# Designing a nanobody against a gp53-like protein

The target was a gp53-like domain-containing protein from *Pseudomonas fluorescens*.

Target sequence: MAANGWRLDKATGLLEQWGSGFCGAESTSAAIDFPTPFAEVYNCFGNKVTPNNQDNDGNASGALAISATQYQLFNDSFTFGATIHWRALGKAPGY

Starting nanobody, numbered sequentially along the chain: EVQLVESGGGLVQAGGSLRLSCVASGITISSHSLAWYRQPPGNERDWVATIKDDVTLYADSVKGRFTVSRDNAKNTLYLQMNSLEPEDTATYYCWDINSNIWGQGTLVTVSS

The two are predicted to dock like this:
Amino acid sequence: MAANGWRLDKATGLLEQWGSGFCGAESTSAAIDFPTPFAEVYNCFGNKVTPNNQDNDGNASGALAISATQYQLFNDSFTFGATIHWRALGKAPGY
Amino acid sequence: EVQLVESGGGLVQAGGSLRLSCVASGITISSHSLAWYRQPPGNERDWVATIKDDVTLYADSVKGRFTVSRDNAKNTLYLQMNSLEPEDTATYYCWDINSNIWGQGTLVTVSS
């Protein structure tokens, strides 16, 4: 159903979040809210969707956390925009 | 079409309690991730709480005083606010994270 989601491990306070979004050629997206805030982000990463299991231009793309509440997508492909699948891990608020 | 309508705001004295409601249509709230946010006058919007399934997360500033709950039969999200303080004065919004739809908000004013 939803492209974006989150899950909490109640025993540890580990918060996992995921989603996808489009990022244009040679672009960094505007700041995007995580589905729910982290207290602290441990890791944020993403990958470009490659329908043919090939990436002929070899350009960097991904996601980065810019704060505990927001991330950005980036795509250095000179020619093509891309859908980026991202994931983030961190500490949940109040755990 | 997804719509969220908040209600239950008003004027309350410090130390008091208030329950906000967010009635949803176009979604089934039991299958969605939902949140409460608030915007104090002249300030940026602040996160209050998020709920999905049986898991609720709260901002440190409200934990222990505010409780989120749902009534699935009424398709309604609630925010029970206890021990209110003047800094809780804000317009309170509900947000359906899955559809990225916000309500129009309900004003809560806490007097000292």

Nothing was measured in the laboratory, and all structures and changes in binding are computed predictions.

## Round 1: D54N

The edit D54N removed the charge from a CDR2 aspartate that formed a salt bridge with target K10. Computed binding went down, and the starting design remained the current lead. The variant could not be placed reliably on the target. Asparagine has nearly the same shape as aspartate, so the starting interface probably drew on the charge itself.

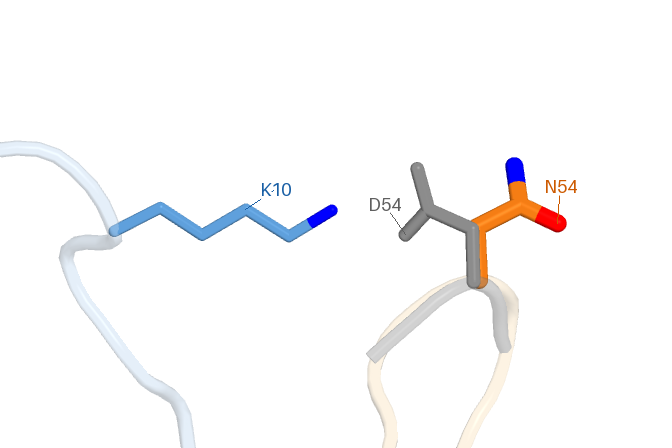
D54N beside target K10, with the old side chain in gray, the new one in orange and the target's residues in blue. Here and below, any dashes link polar atoms that lie close in one sampled model; a bond that most other predictions lack is treated as absent in the text.

## Round 2: S33N+T50L+D54E

In S33N+T50L+D54E, the CDR1 serine had hydrogen-bonded to target W6, while in CDR2 the threonine had packed against target W6 and T36, also hydrogen-bonding to T36, and the aspartate had paired with target K10. The modelled interaction became much weaker, and the edits were dropped. No dependable binding geometry emerged. All three side chains grew and leucine lacked the hydroxyl, but their effects could not be separated.

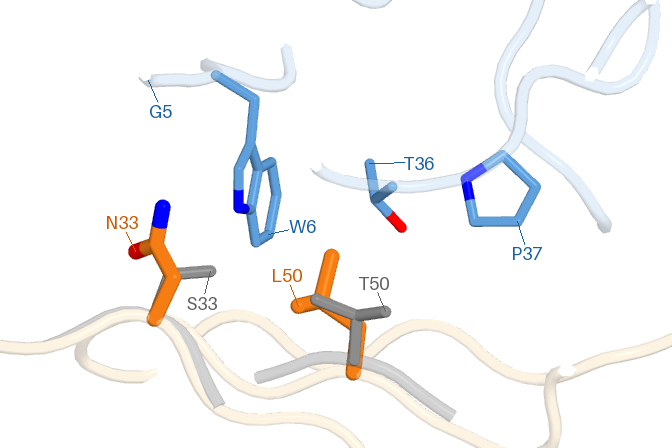
T50L and S33N, laid onto the earlier design's pose, near target W6, T36 and P37.

## Round 3: L57I

L57I exchanged a CDR2 leucine, which lay against target W6, L15 and T36, for its isomer. The variant was predicted to bind far worse and was discarded. Its position on the target was uncertain. Isoleucine is similarly hydrophobic but branches next to the backbone, which suggested that shape mattered at this site.

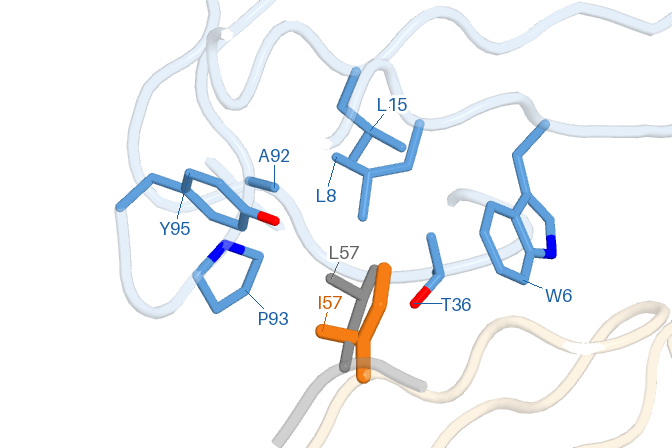
L57I among target W6, L8, L15 and T36.

## Round 4: S33N

S33N was next applied alone, replacing the serine that hydrogen-bonded to target W6. This gave a poorer predicted binder, so serine stayed. The model settled on no clear arrangement of the complex. A larger polar amide may have been unable to reproduce the serine's bond so close to the tryptophan ring.

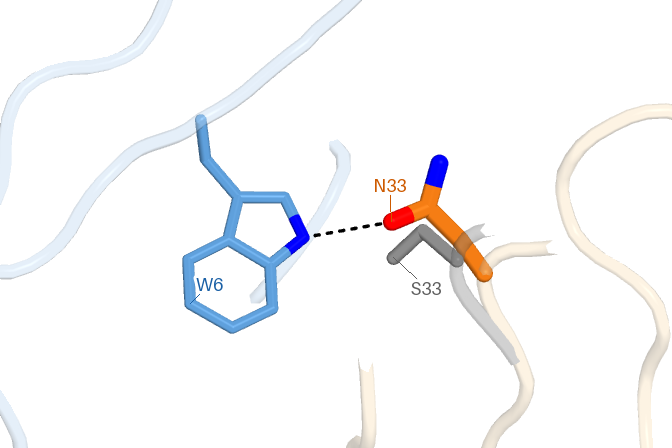
S33N next to target W6.

## Round 5: D54Q

With D54Q, the salt-bridge partner of target K10 became a longer, neutral residue. Computed binding fell sharply, and the current lead was unchanged. There was no trustworthy pose to inspect. As with asparagine, the missing charge was a plausible cause, and the extra length may have added to the cost.

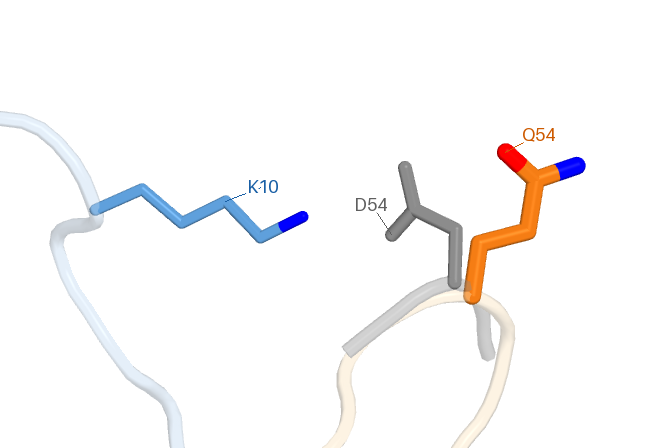
D54Q and target K10.

## Round 6: T50N

T50N altered the threonine that touched target W6 and T36 and hydrogen-bonded to the latter. By the model, the variant was much less likely to bind, and it was set aside. Its docking was unresolved. Asparagine can hydrogen-bond, but it may have matched neither the position of threonine's hydroxyl nor the packing of its methyl group.

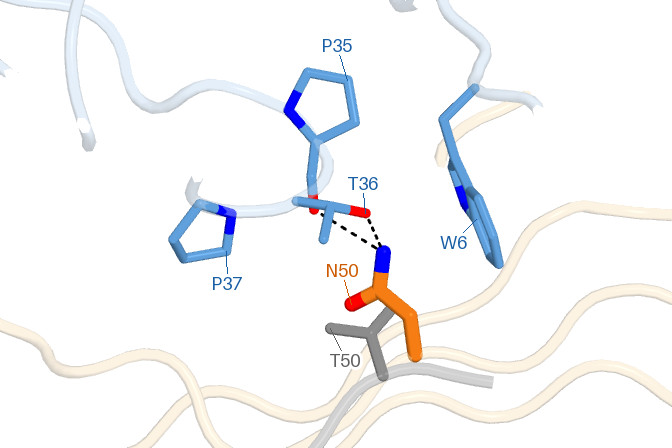
T50N near target W6, P35, T36 and P37.

## Round 7: D54N+V55L+Y58S

D54N+V55L+Y58S changed three CDR2 residues: the aspartate paired with target K10, a valine resting on target W6 and L8, and a tyrosine that grazed target P93. The modelled interaction weakened greatly, and none of the edits was kept. The complex was again poorly defined. The drop exceeded that for D54N alone, so the larger leucine, the loss of the tyrosine ring or both probably contributed.

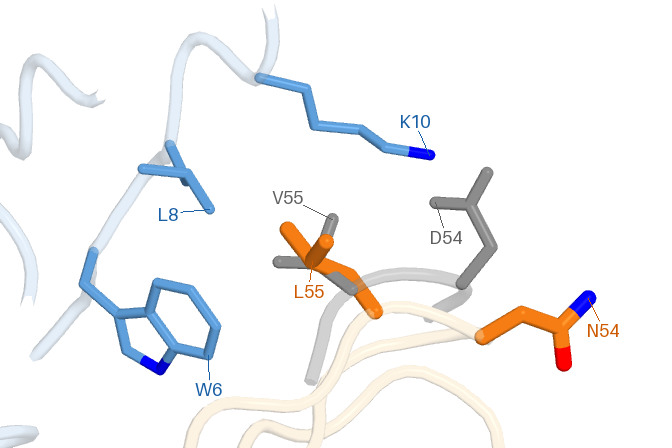
V55L and D54N near target W6, L8 and K10.

## Round 8: N98D

N98D put a negative charge on a CDR3 position that only brushed target A2. Computed binding went up, and the variant became the current lead. The aspartate lay in light contact with target N4. A carboxylate can suit a neighbouring amide, but so faint a contact did not explain the gain.

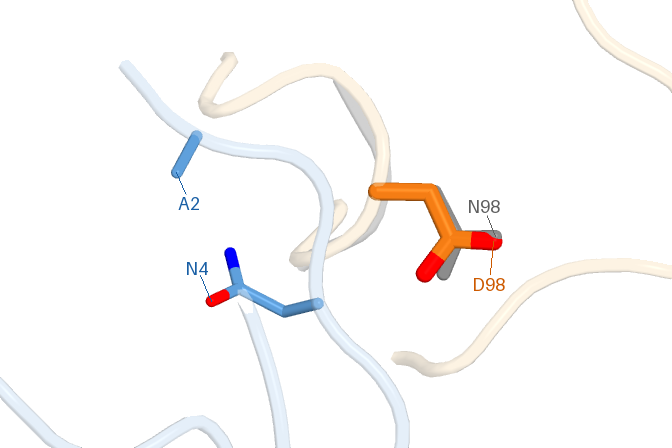
N98D with target A2 and N4.

## Round 9: K52M

K52M replaced a CDR2 lysine that lay along target W6 and hydrogen-bonded to its backbone. The design was predicted to bind much worse, and lysine was retained. No reliable complex was obtained. Methionine keeps a long, flexible chain but lacks the amino group, so this version of the interface probably depended on the hydrogen bond.

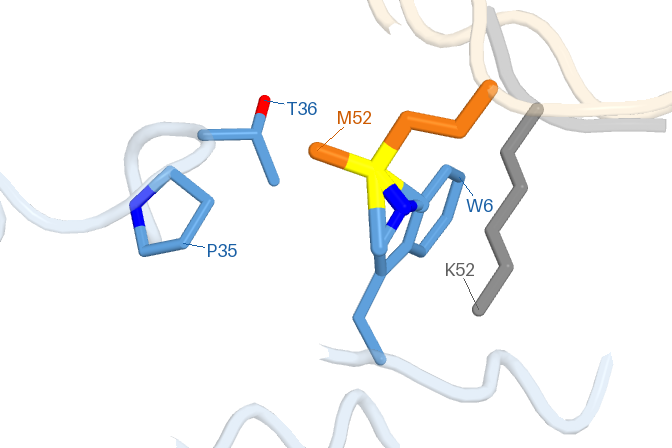
K52M near target W6, P35 and T36.

## Round 10: V55E+L57R+D98Y

Before V55E+L57R+D98Y, the valine packed against target W6 and L8, the leucine against target W6, and the aspartate just reached target N4. The result was a far poorer predicted binder and was not carried forward. The model could not locate it on the target with confidence. Placing charges against a hydrophobic patch was a likely penalty, although the loss of the binder's D98 could also have counted.

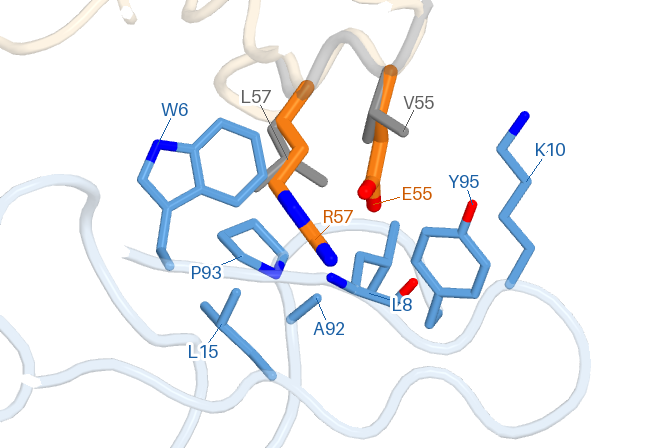
L57R and V55E, laid onto the earlier design's pose, near target W6, L8, K10 and L15.

## Round 11: T50A+V55L+I97V

T50A+V55L+I97V involved the threonine bonded to target T36, the valine on target W6 and L8, and a CDR3 isoleucine that sat against target P35. Computed binding dropped steeply, leaving the current lead in place. The pose was too uncertain to interpret. Alanine could not keep the side-chain hydrogen bond, and the other edits may have disturbed the packing, but no single cause was isolated.

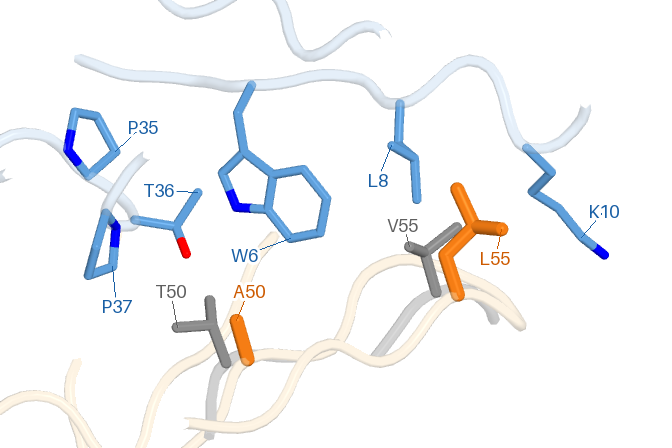
V55L and T50A near target W6, L8, P35 and T36.

## Round 12: S33I+L57F+W95R

S33I+L57F+W95R replaced the serine hydrogen-bonded to target W6, the leucine touching that same ring, and a CDR3 tryptophan in marginal contact with target P35. The modelled interaction grew stronger, and this design took over as the current lead.

The binder's I33 packed against target N4, W6 and P35, and its R95 formed a salt bridge with target D33. F57 spread across target W6, L8, L15, T36, A92, P93 and Y95, while the backbone of the adjacent T56 gained a hydrogen bond to target Y95. Meanwhile, the binder's K52 lost its bond to the target W6 backbone, D54 its salt bridge with target K10, and V55 its contact with target L8. Broader hydrophobic packing and the new charge pair apparently outweighed these losses, though the credit belonged to the edits as a group.

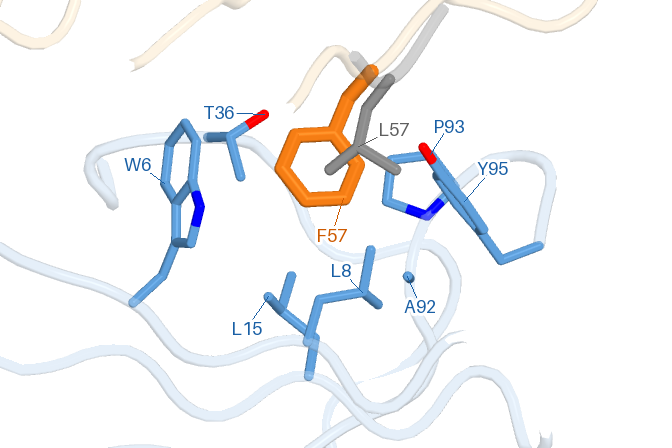
L57F among target W6, L8, L15, T36, A92, P93 and Y95.

## Round 13: I33P

I33P introduced proline into CDR1, where isoleucine had contacted target N4, W6 and P35. The variant was far less likely to bind, by the model, and was abandoned. Proline reached only target W6; the binder's V55 also left that ring, and R95 separated from target D33. The short, rigid residue probably covered less surface and may have distorted the loop.

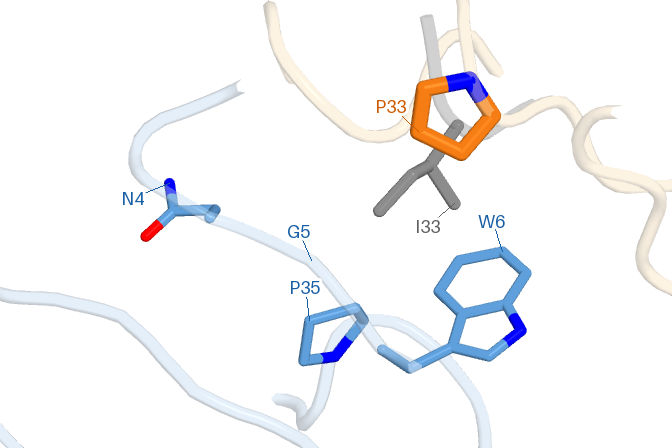
I33P near target N4, W6 and P35.

## Round 14: K52M

K52M was tried again, now on a design whose lysine touched target W6 without bonding to its backbone. The variant was a better predicted binder and became the current lead. Methionine packed against target W6, P35 and T36. The binder's D53 gained contact with target W6 as T50 and F57 lost theirs, and D98 formed a hydrogen bond to target N4. The reversal from round 9 suggested that once lysine had no hydrogen bond to make, an uncharged chain suited this largely nonpolar surface better.

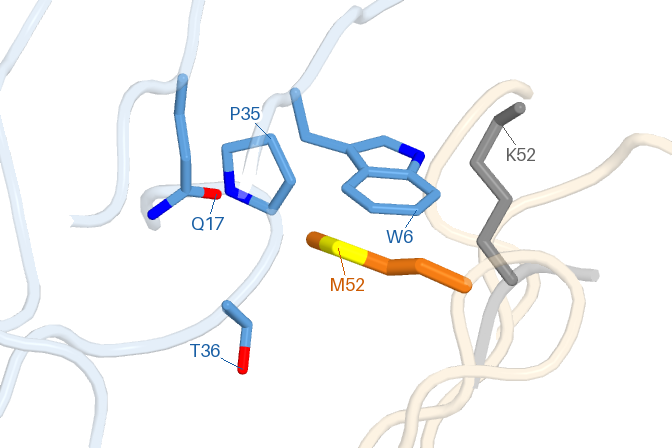
K52M with target W6, Q17, P35 and T36.

## Round 15: F57I

F57I removed the CDR2 ring that spanned target L8, L15, T36, A92, P93 and Y95. Computed binding went down markedly, so phenylalanine stayed. Isoleucine touched target W6, L8, L15 and P93 but missed T36, A92 and Y95. The binder's I33 and M52 both came away from target P35, and M52 from target T36. New contacts with target G5, K10 and G94 evidently did not compensate. As in round 3, isoleucine seemed the wrong shape for the site.

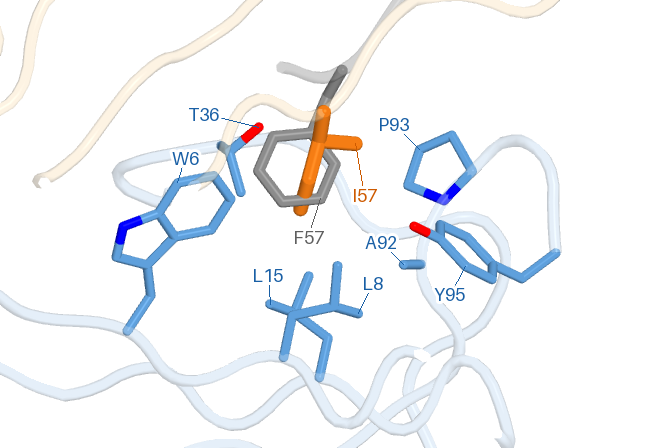
F57I among target W6, L8, L15, T36, P93 and Y95.

## Round 16: M52L

M52L substituted a branched side chain for the methionine lying across target W6, P35 and T36. The modelled interaction was weaker, and the edit was not adopted. Leucine kept only the contact with target W6, probably because it lacked methionine's reach and flexibility.

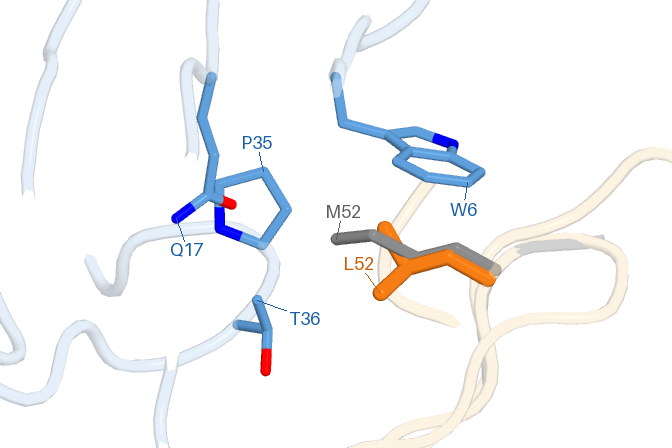
M52L near target W6, P35 and T36.

## Round 17: M52G+R95W+I97V

M52G+R95W+I97V changed the methionine on target W6, P35 and T36, the arginine paired with target D33, and the isoleucine on target P35. The design was predicted to bind worse, and the current lead stood.

Glycine scarcely touched target W6. Tryptophan packed against target D33, whose salt bridge passed to the binder's framework R45. Valine contacted target N4 and P35, with a backbone hydrogen bond to N4. Among other shifts, the binder's F57 withdrew from target L15 and A92. Lost packing in CDR2 may have outweighed the new contacts, but the edits were not tested separately.

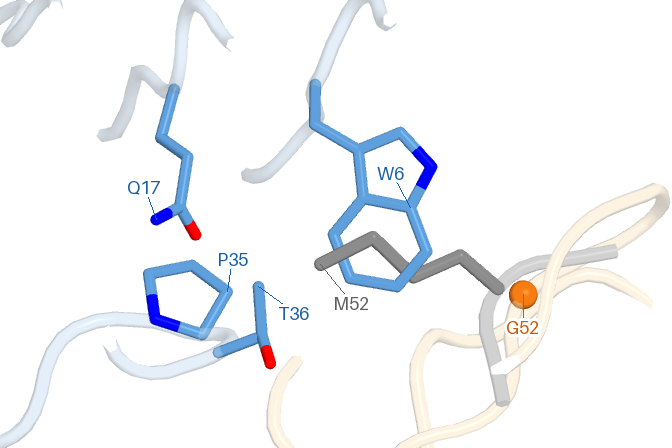
M52G near target W6, P35 and T36.

## Round 18: I33N

I33N placed an amide where the binder's isoleucine rested on target W6 and P35. Computed binding declined greatly, and isoleucine was kept. Asparagine made only glancing contact with target W6, while the binder's F57 lost target P93 and D98 lost its bond to target N4. The amide apparently gave up hydrophobic packing without gaining a hydrogen bond, consistent with round 4.

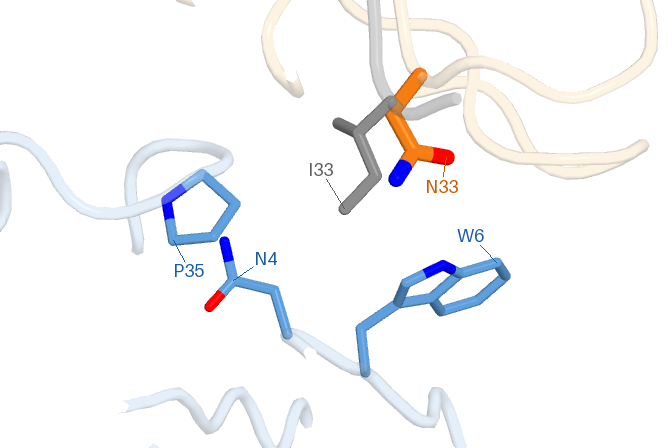
I33N near target N4, W6 and P35.

## Round 19: I33D

I33D put a carboxylate in place of the same isoleucine on target W6 and P35. By the model, this variant was less likely to bind, and it was dropped. The aspartate hydrogen-bonded to target W6, which may explain why it cost less than asparagine. However, it no longer packed against target P35, and the binder's F57, R95 and D98 lost their contacts with target L15, D33 and N4, respectively.

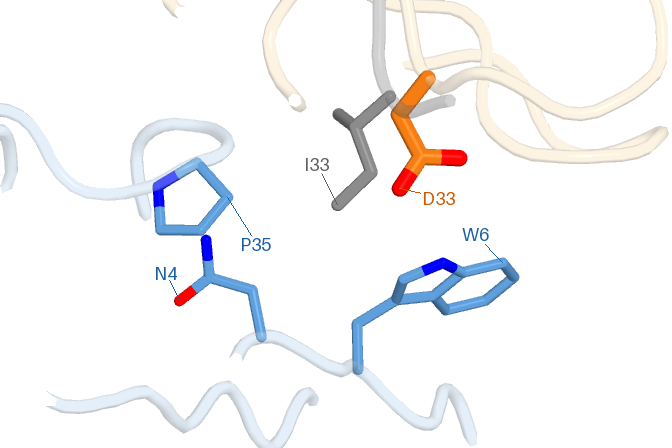
I33D near target N4, W6 and P35.

## The final design and what the target favors

The best design came from round 14 and carried S33I+K52M+L57F+W95R+N98D. It was predicted to bind far better than the starting nanobody, with a confidently modelled interface.

Final sequence: EVQLVESGGGLVQAGGSLRLSCVASGITISSHILAWYRQPPGNERDWVATIMDDVTFYADSVKGRFTVSRDNAKNTLYLQMNSLEPEDTATYYCRDIDSNIWGQGTLVTVSS

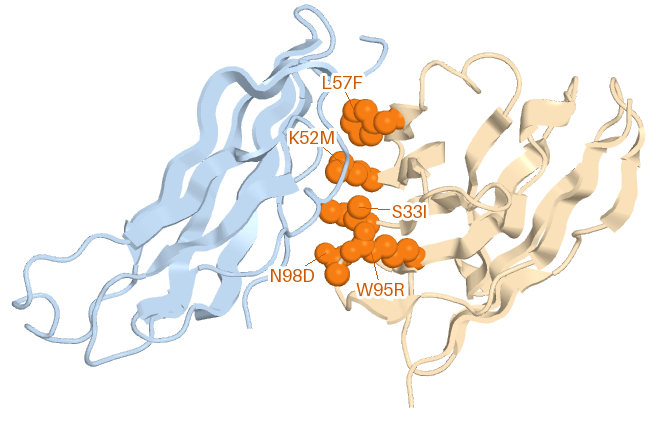
The final complex, with the target in pale blue, the binder in pale orange and side chains that differ from the start as orange spheres.

The predictions favored hydrophobic side chains of particular shapes at the centre of the interface. Binder position 33 did best with isoleucine against target W6 and P35. Position 57 favored phenylalanine, reaching from target L8 and L15 to the loop around P93. Position 52 favored methionine across target W6, P35 and T36, but only after lysine's hydrogen bond had gone. The binder's V55, I97 and framework W47 added packing, although the first two were edited only in combinations and W47 never.

Polar contacts completed the modelled site: binder T50 with target T36, D98 with target N4, and R95 with target D33, the last never tested alone. The binder's D54 charge appeared to matter in the starting design, though its salt bridge was absent from the final one.

The predictions argued against proline, asparagine or aspartate at binder position 33, isoleucine at 57, shorter side chains at 52, and replacing the threonine at 50. Overall, they favored close-fitting nonpolar cover over target W6, P35 and the neighbouring leucines, with charges placed where they had a partner.